Mutating a nanobody against a RelE/ParE family toxin

The starting design was a 118-residue nanobody seated on a mostly helical face of a bacterial type II toxin-antitoxin system RelE/ParE family toxin.

Target: MRVELSAYVEPDLDEIAAYIAADHPARAVSFIDEIAERFKRIGENPRLYQVRPDIRPDMRLAVHGKYLIMFWILVDSVSIERVVHGSRNLVDLAYPEGHTGNA

Starting nanobody: EVQLQASGGGLVQPGGSLRLSCAASGITFSIFLMSWYRQAPGKQREVVATIFSGGTTLYQDSVEGRFTISRDMAKNTVYLQMNSLKPEDTAVYFCNARLSGSLSDRYWGQGTQVTVSS

Here is the predicted structure of the unmutated complex.
């Protein structure tokens, strides 16, 4: 299936690459290469990854080291929504406009 | 179709400077990152420096402090300023780009020769 990236993915990757590069510049570049390959593999067999409705309906996760790739299966494509460290609040990241209701 | 044109190589004495340019044309998508690679005779191609669309820059340890990568976003051109050149910097230098929207697509420019003669 065709793989599409949300507007959040590139800023996410830039932030991660900067973090890795503080200690390991060459590893930051290889990390991007690994993530690009993982996106391709997700597009090839996206249903191998379990749905995580505890985060958001129809959201799926792929694990890559300490990082998680959050994505959905659409009609004719896979949409990669976020790439984040596994310690992050995944519900908040799954709903980027988050706080639409006031108390 | 995206095409990358690298230029600015040449012959320089040790301690000299060169500035490489990589101009991208045929762009229908934004560029996520651009990198400079180099390949010396008999060696594998290696990444030298990378600049991300957000402005983050990365350098191989052996060139950090001597090389500076920069970007002119209006021209879709990336530069590599190479100072304090050493004979071990002798290589063919290549630029590479990954496009926004899909990171699986990589584009390579033709190489430009840098020679640092002792």
């Amino acid at each position: 299936m065709r793989v599409e990236l949300s507007a959040y993915v590139e800023p996410d990757l830039d932030e991660i690459a900067a973090y890795i590069a503080a200690d390991h510049p060459a590893r930051a570049v290889s990390f991007i290469d690994e993530i690009a390959e993982r996106f391709k593999r997700i597009g090839e067999n996206p249903r191998l990854y379990q749905v995580r409705p505890d985060i958001r309906p129809d959201m799926r996760l792929a694990v890559h080291g300490k990082y998680l790739i959050m994505f959905w299966i659409l009609v004719d494509s896979v949409s990669i929504e976020r790439v984040v460290h596994g310690s992050r609040n995944l519900v908040d990241l799954a709903y980027p406009e988050g706080h639409t209701g006031n108390a | 179709e995206v095409q990358l044109q690298a230029s600015g190589g040449g012959l320089v004495q040790p301690g000299g400077s060169l500035r490489l340019s990589c101009a991208a044309s045929g762009i229908t998508f934004s560029i996520f990152l651009m990198s400079w690679y180099r390949q010396a005779p008999g060696k594998q191609r290696e990444v030298v420096a990378t600049i991300f669309s957000g402005g983050t820059t990365l350098y191989q340890d052996s060139v950090e402090g001597r090389f500076t990568i920069s970007r002119d976003m209006a021209k879709n051109t990336v530069y590599l300023q190479m100072n304090s050149l050493k004979p071990e910097d002798t290589a063919v230098y290549f630029c590479n780009a990954r496009l926004s929207g899909s990171l699986s697509d990589r584009y390579w420019g033709q190489g430009t020769q840098v020679t640092v003669s002792s």

All structures and binding effects here were computed, not measured. Numbering runs sequentially along each chain, without an antibody scheme.

In CDR1, Phe32 lay against target Glu10 and Leu13, while framework Val47 covered target Val29. CDR2 set Phe52, Thr56 and Leu58 on an alanine-rich patch beside target Asp14. CDR3 hydrogen-bonded to target Glu10, paired Arg98 with target Asp33, and rested Leu103 on target Ala36 and Phe39. Each variant was built on, and compared with, the best design so far, called the template.

The first variant combined L58M, L103V and R106Y. Leu58 had touched target Ala21 and Ala28, Leu103 had covered target Ala36 and Phe39, and Arg106 had grazed target Asp33. The predicted change in binding was a decrease. No reliable pose emerged, so the cause could not be traced.

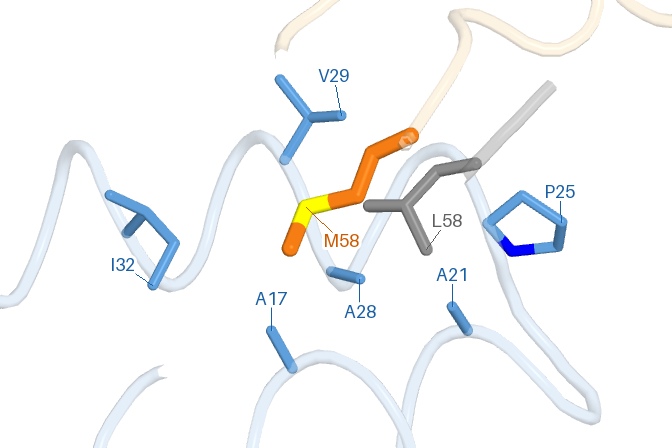
L58M near target Ala21, Ala28 and Val29, with the old side chain gray, the new one orange and target residues blue. These views use one predicted model apiece and draw its polar contacts as dashes; the text counts only contacts that most of the models share.

Next came G54K, L99R and G101K. Gly54 had brushed target Asp14, and Leu99 target Glu10, which also hydrogen-bonded to the binder's Gly101 backbone. The set was expected to weaken the complex. That bond survived, but binder Leu58 shifted from target Ala21 to Val29. The added charges formed no salt bridges, so they probably brought bulk without reward.

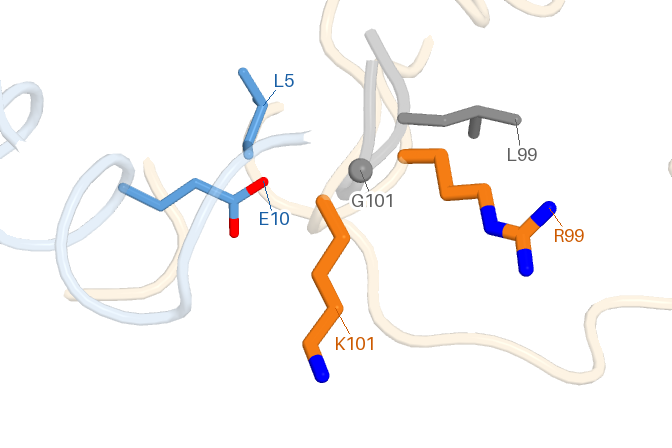
G101K and L99R with target Leu5 and Glu10.

S104G replaced a CDR3 serine that skimmed target Ala36. Once it was introduced, the modelled interaction strengthened, and this became the template. Gly104 still made little contact, but binder Gly101 gained a backbone-to-backbone hydrogen bond with target Leu5. Glycine's flexibility may have let the loop settle against that strand.

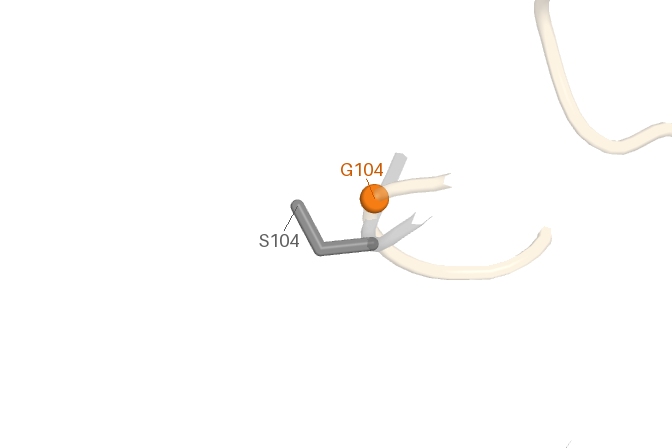
S104G, with no target residue close enough to draw.

S100I changed a CDR3 serine hydrogen-bonded to target Glu10. Predicted binding was diminished. Ile100 merely leaned on the glutamate, and contacts shifted elsewhere, with binder Val47 leaving target Val29. A carboxylate likely preferred the hydroxyl to a hydrocarbon.

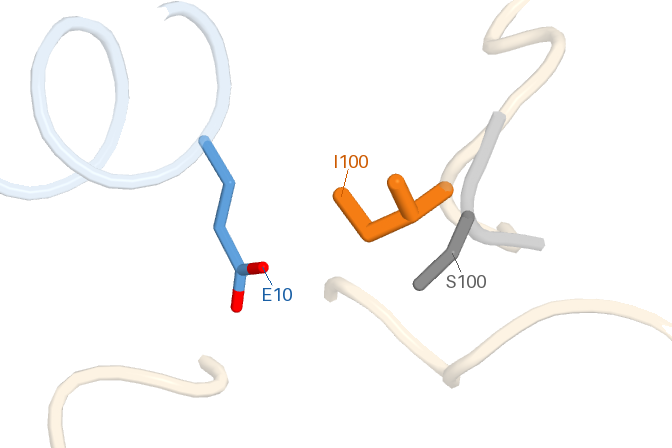
S100I beside target Glu10.

F52Y added a hydroxyl to the CDR2 ring lying on target Asp14, Ala17 and Ile32. Computed binding decreased. Tyr52 kept the nonpolar contacts but lost the aspartate, suggesting that the hydroxyl fitted poorly.

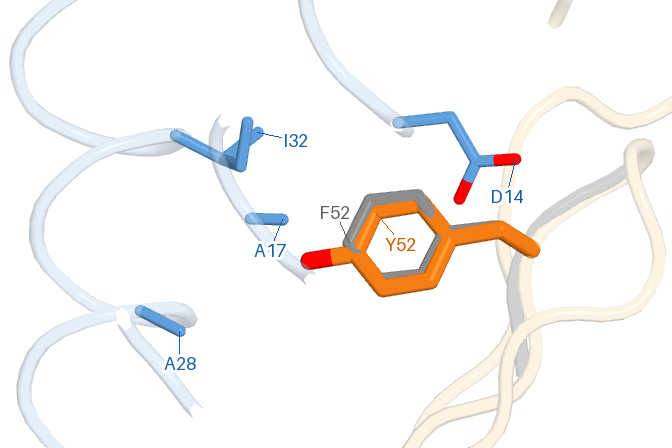
F52Y among target Asp14, Ala17 and Ile32.

F32K, T56H and L58I went in together. Phe32 had covered target Glu10 and Leu13, Thr56 had hydrogen-bonded to target Asp14 and touched Ala18, and Leu58 had met target Ala21. The complex was expected to be much weaker, and no dependable pose was found. Losing the ring or the hydrogen bond could have mattered, but neither was isolated.

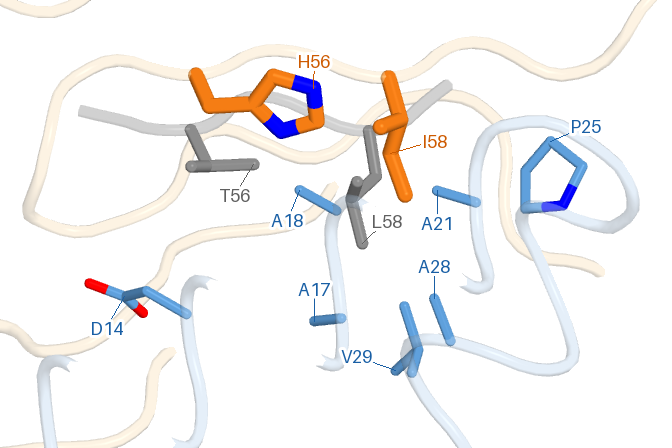
L58I and T56H near target Asp14, Ala18 and Ala21.

G101Y altered the CDR3 glycine whose backbone bonded to target Leu5 and Glu10. With it in place, the predicted interaction weakened sharply. Tyr101 pressed against target Leu5, Leu13, Ile32 and Phe39, but the backbone bonds vanished, and binder Leu103 lost target Leu5 and Ala36. The ring apparently won its contacts by unseating the loop.

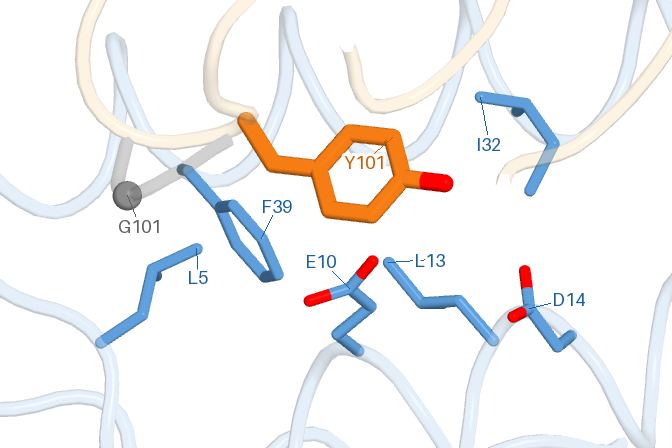
G101Y among target Leu5, Glu10, Leu13 and Phe39, with the old binder laid onto the new pose.

Another variant joined F52Y with S100N and S102V. Phe52 had sat on target Asp14, Ala17 and Ile32, Ser100 had bonded to target Glu10, and Ser102 had skimmed target Val3, Leu5 and Phe39. Modelled binding was reduced. Tyr52 kept the ring's contacts, and Val102 reached target Leu5 and Leu13, with a backbone bond to Glu10. However, Asn100 found no steady partner, and the Thr56 bond to target Asp14 and Gly101 bond to target Leu5 disappeared. Those losses perhaps outweighed the new packing.

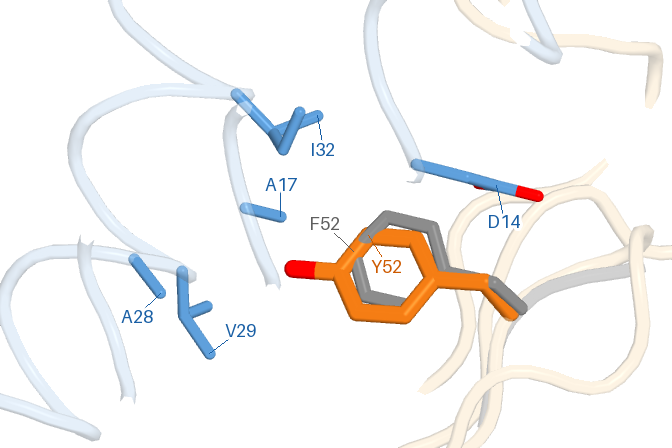
F52Y with target Asp14, Ala17, Val29 and Ile32.

L58I was then tried alone, at the CDR2 leucine touching target Ala21. Predicted binding increased, and the mutation joined S104G in the template. Ile58 contacted target Ala17, Ala21 and Pro25, so branching nearer the backbone seemed to suit these small nonpolar residues. This also pointed toward F32K or T56H as the earlier problem.

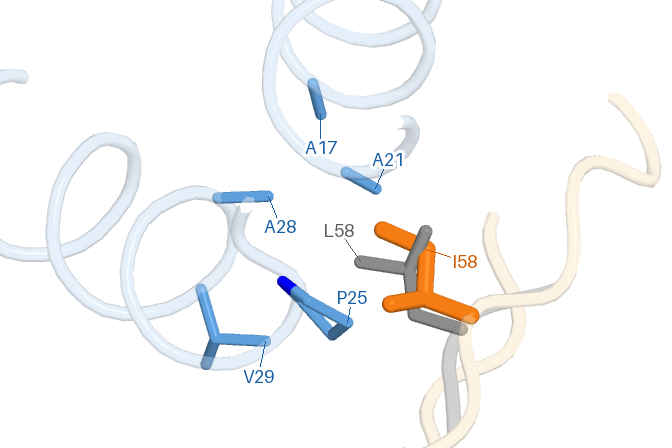
L58I against target Ala17, Ala21 and Pro25.

G54Y, G55Y and R106Y followed. The CDR2 glycines had grazed target Asp14, and in this template Arg106 formed a salt bridge with target Asp33. The mutations were expected to weaken the complex greatly. Tyr54 gained contact with target Pro11 and Asp14, Tyr55 added little, and Tyr106 hydrogen-bonded to target Asp33. Losing the charge pair or straining the glycine turn could explain the drop.

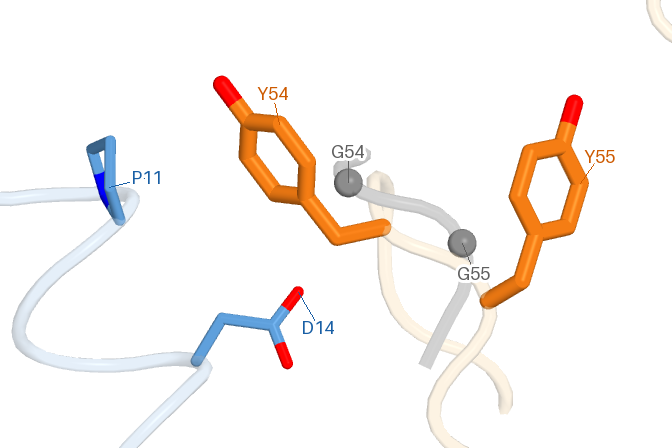
G54Y and G55Y beside target Pro11 and Asp14.

I58Q replaced the isoleucine resting on target Ala17, Ala21 and Pro25. After this swap, the computed interaction became far weaker. Gln58 bonded to the backbone of target Ala17 and kept Ala21 but lost Pro25, while binder Gly101 released target Leu5. An amide was probably a poor trade for nonpolar packing.

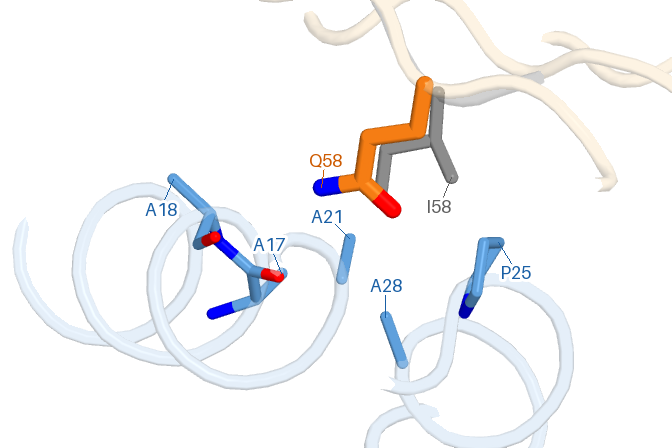
I58Q near target Ala17, Ala21 and Pro25.

T50F, I58L and L103M were examined together. Thr50 in CDR2 had brushed target Val29, Ile58 had covered target Ala17, Ala21 and Pro25, and Leu103 had lain on target Leu5, Ala36 and Phe39. Predicted binding was greatly diminished. Phe50 packed against target Val29 and Met103 added target Leu13, but Leu58 left the alanine patch for target Val29. The reversion plausibly contributed, given the earlier comparison at position 58.

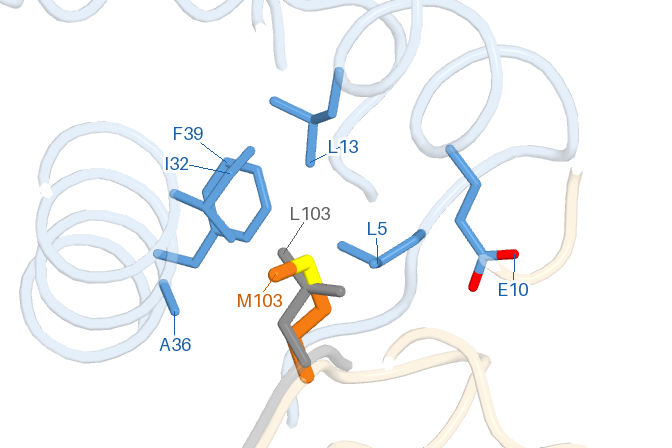
L103M among target Leu5, Leu13, Ala36 and Phe39.

The next variant carried T56S, L103E and R106N. Thr56 had engaged target Asp14 and Ala18, Leu103 target Leu5, Ala36 and Phe39, and Arg106 target Asp33. Computed binding showed a large decrease, with no trustworthy pose. A charge on that hydrophobic patch was a likely culprit, as was the missing salt bridge.

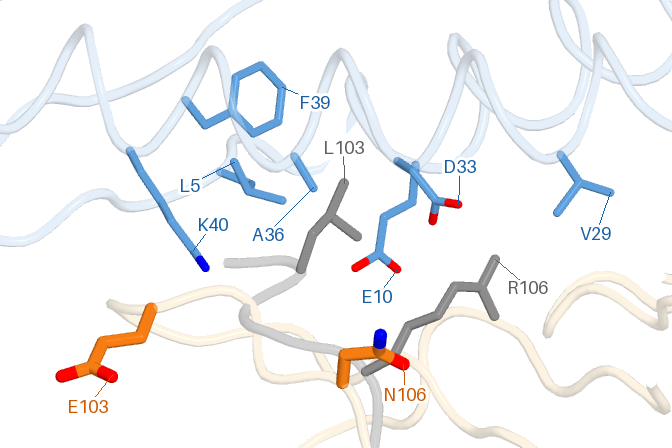
L103E and R106N laid onto the earlier pose, near target Leu5, Asp33, Ala36 and Phe39.

F52D exchanged the ring on target Asp14, Ala17 and Ile32 for an aspartate. It was expected to weaken the complex severely, and the nanobody could not be placed reliably. Presumably it both removed nonpolar packing and repelled target Asp14.

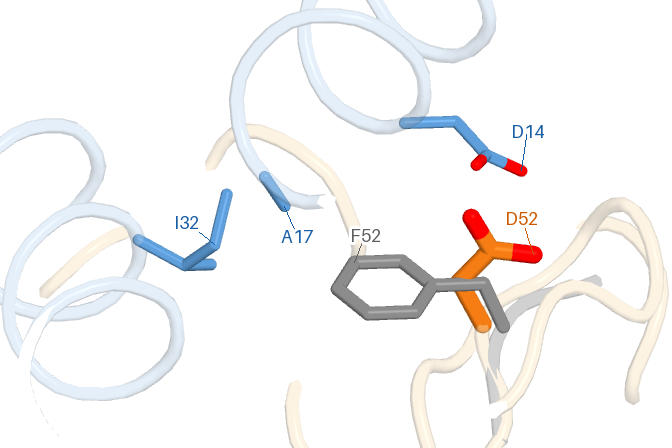
F52D laid onto the earlier pose, beside target Asp14, Ala17 and Ile32.

F29G, G55H and R98Y spanned the CDRs. Phe29 had lacked steady contact, Gly55 had grazed target Asp14, and Arg98 had formed a salt bridge with target Asp33. Once they were introduced, the modelled interaction strengthened, and all entered the template. Gly29 and His55 gained no contacts, whereas Tyr98 hydrogen-bonded to target Asp33 and lay on Ile32 and Ala36. That dual role offered a plausible explanation, although the tyrosine was never tested alone.

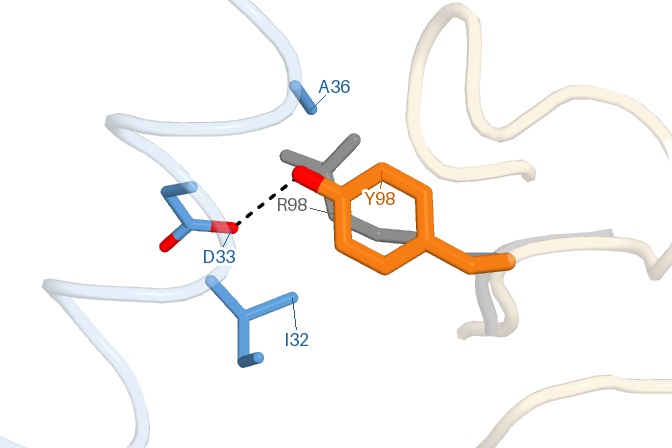
R98Y with target Ile32, Asp33 and Ala36.

Y98H, L99A and R106Q all fell in CDR3. Tyr98 had engaged target Ile32, Asp33 and Ala36, Leu99 had skimmed target Glu10, and Arg106 had paired with target Asp33. Predicted binding was much reduced. His98 held only target Asp33, Gln106 scarcely reached it, and Ala99 had no steady contact. Binder Asp105 also lost its salt bridge to target Lys40, and Gly101 its bond to target Glu10, suggesting that the whole loop loosened.

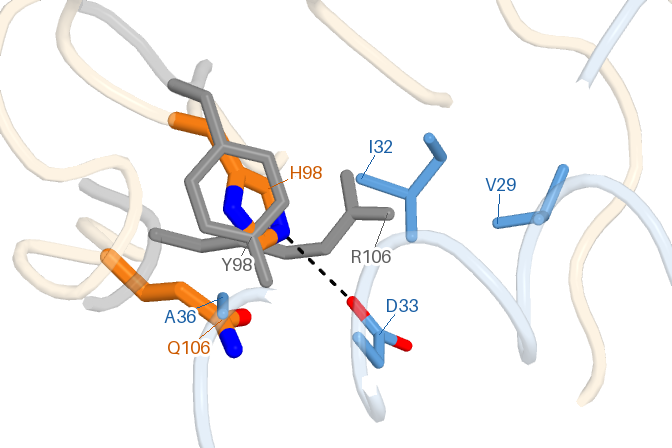
Y98H and R106Q near target Ile32, Asp33 and Ala36.

The best design overall carried F29G, G55H, L58I, R98Y and S104G. It had a confidently modelled interface and was predicted to bind far better than the start.

Final nanobody: EVQLQASGGGLVQPGGSLRLSCAASGITGSIFLMSWYRQAPGKQREVVATIFSGHTTIYQDSVEGRFTISRDMAKNTVYLQMNSLKPEDTAVYFCNAYLSGSLGDRYWGQGTQVTVSS

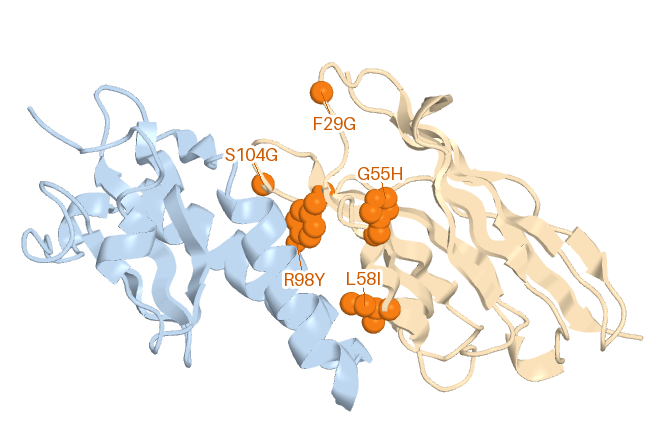
The final complex, with the target pale blue, the binder pale orange and side chains that differ from the start as orange spheres.

Against this target, the predictions favored closely fitted hydrophobic side chains: Phe32 on target Leu13, Phe52 on target Ala17 and Ile32, Ile58 on target Ala21, Pro25 and Val29, and Leu103 on target Leu5, Ala36 and Phe39. Around these, they favored hydroxyls at binder positions 56, 98 and 100 for target Asp14, Asp33 and Glu10 respectively, plus Arg106 and Asp105 opposite target Asp33 and Lys40. Glycines at 101 and 104 appeared to let the CDR3 backbone meet the target's strand. The predictions disfavored added polarity at 52 or 58, bulk at 101, and combinations that replaced Leu103 or Arg106. Extra packing did not pay when it cost the existing hydrogen bonds.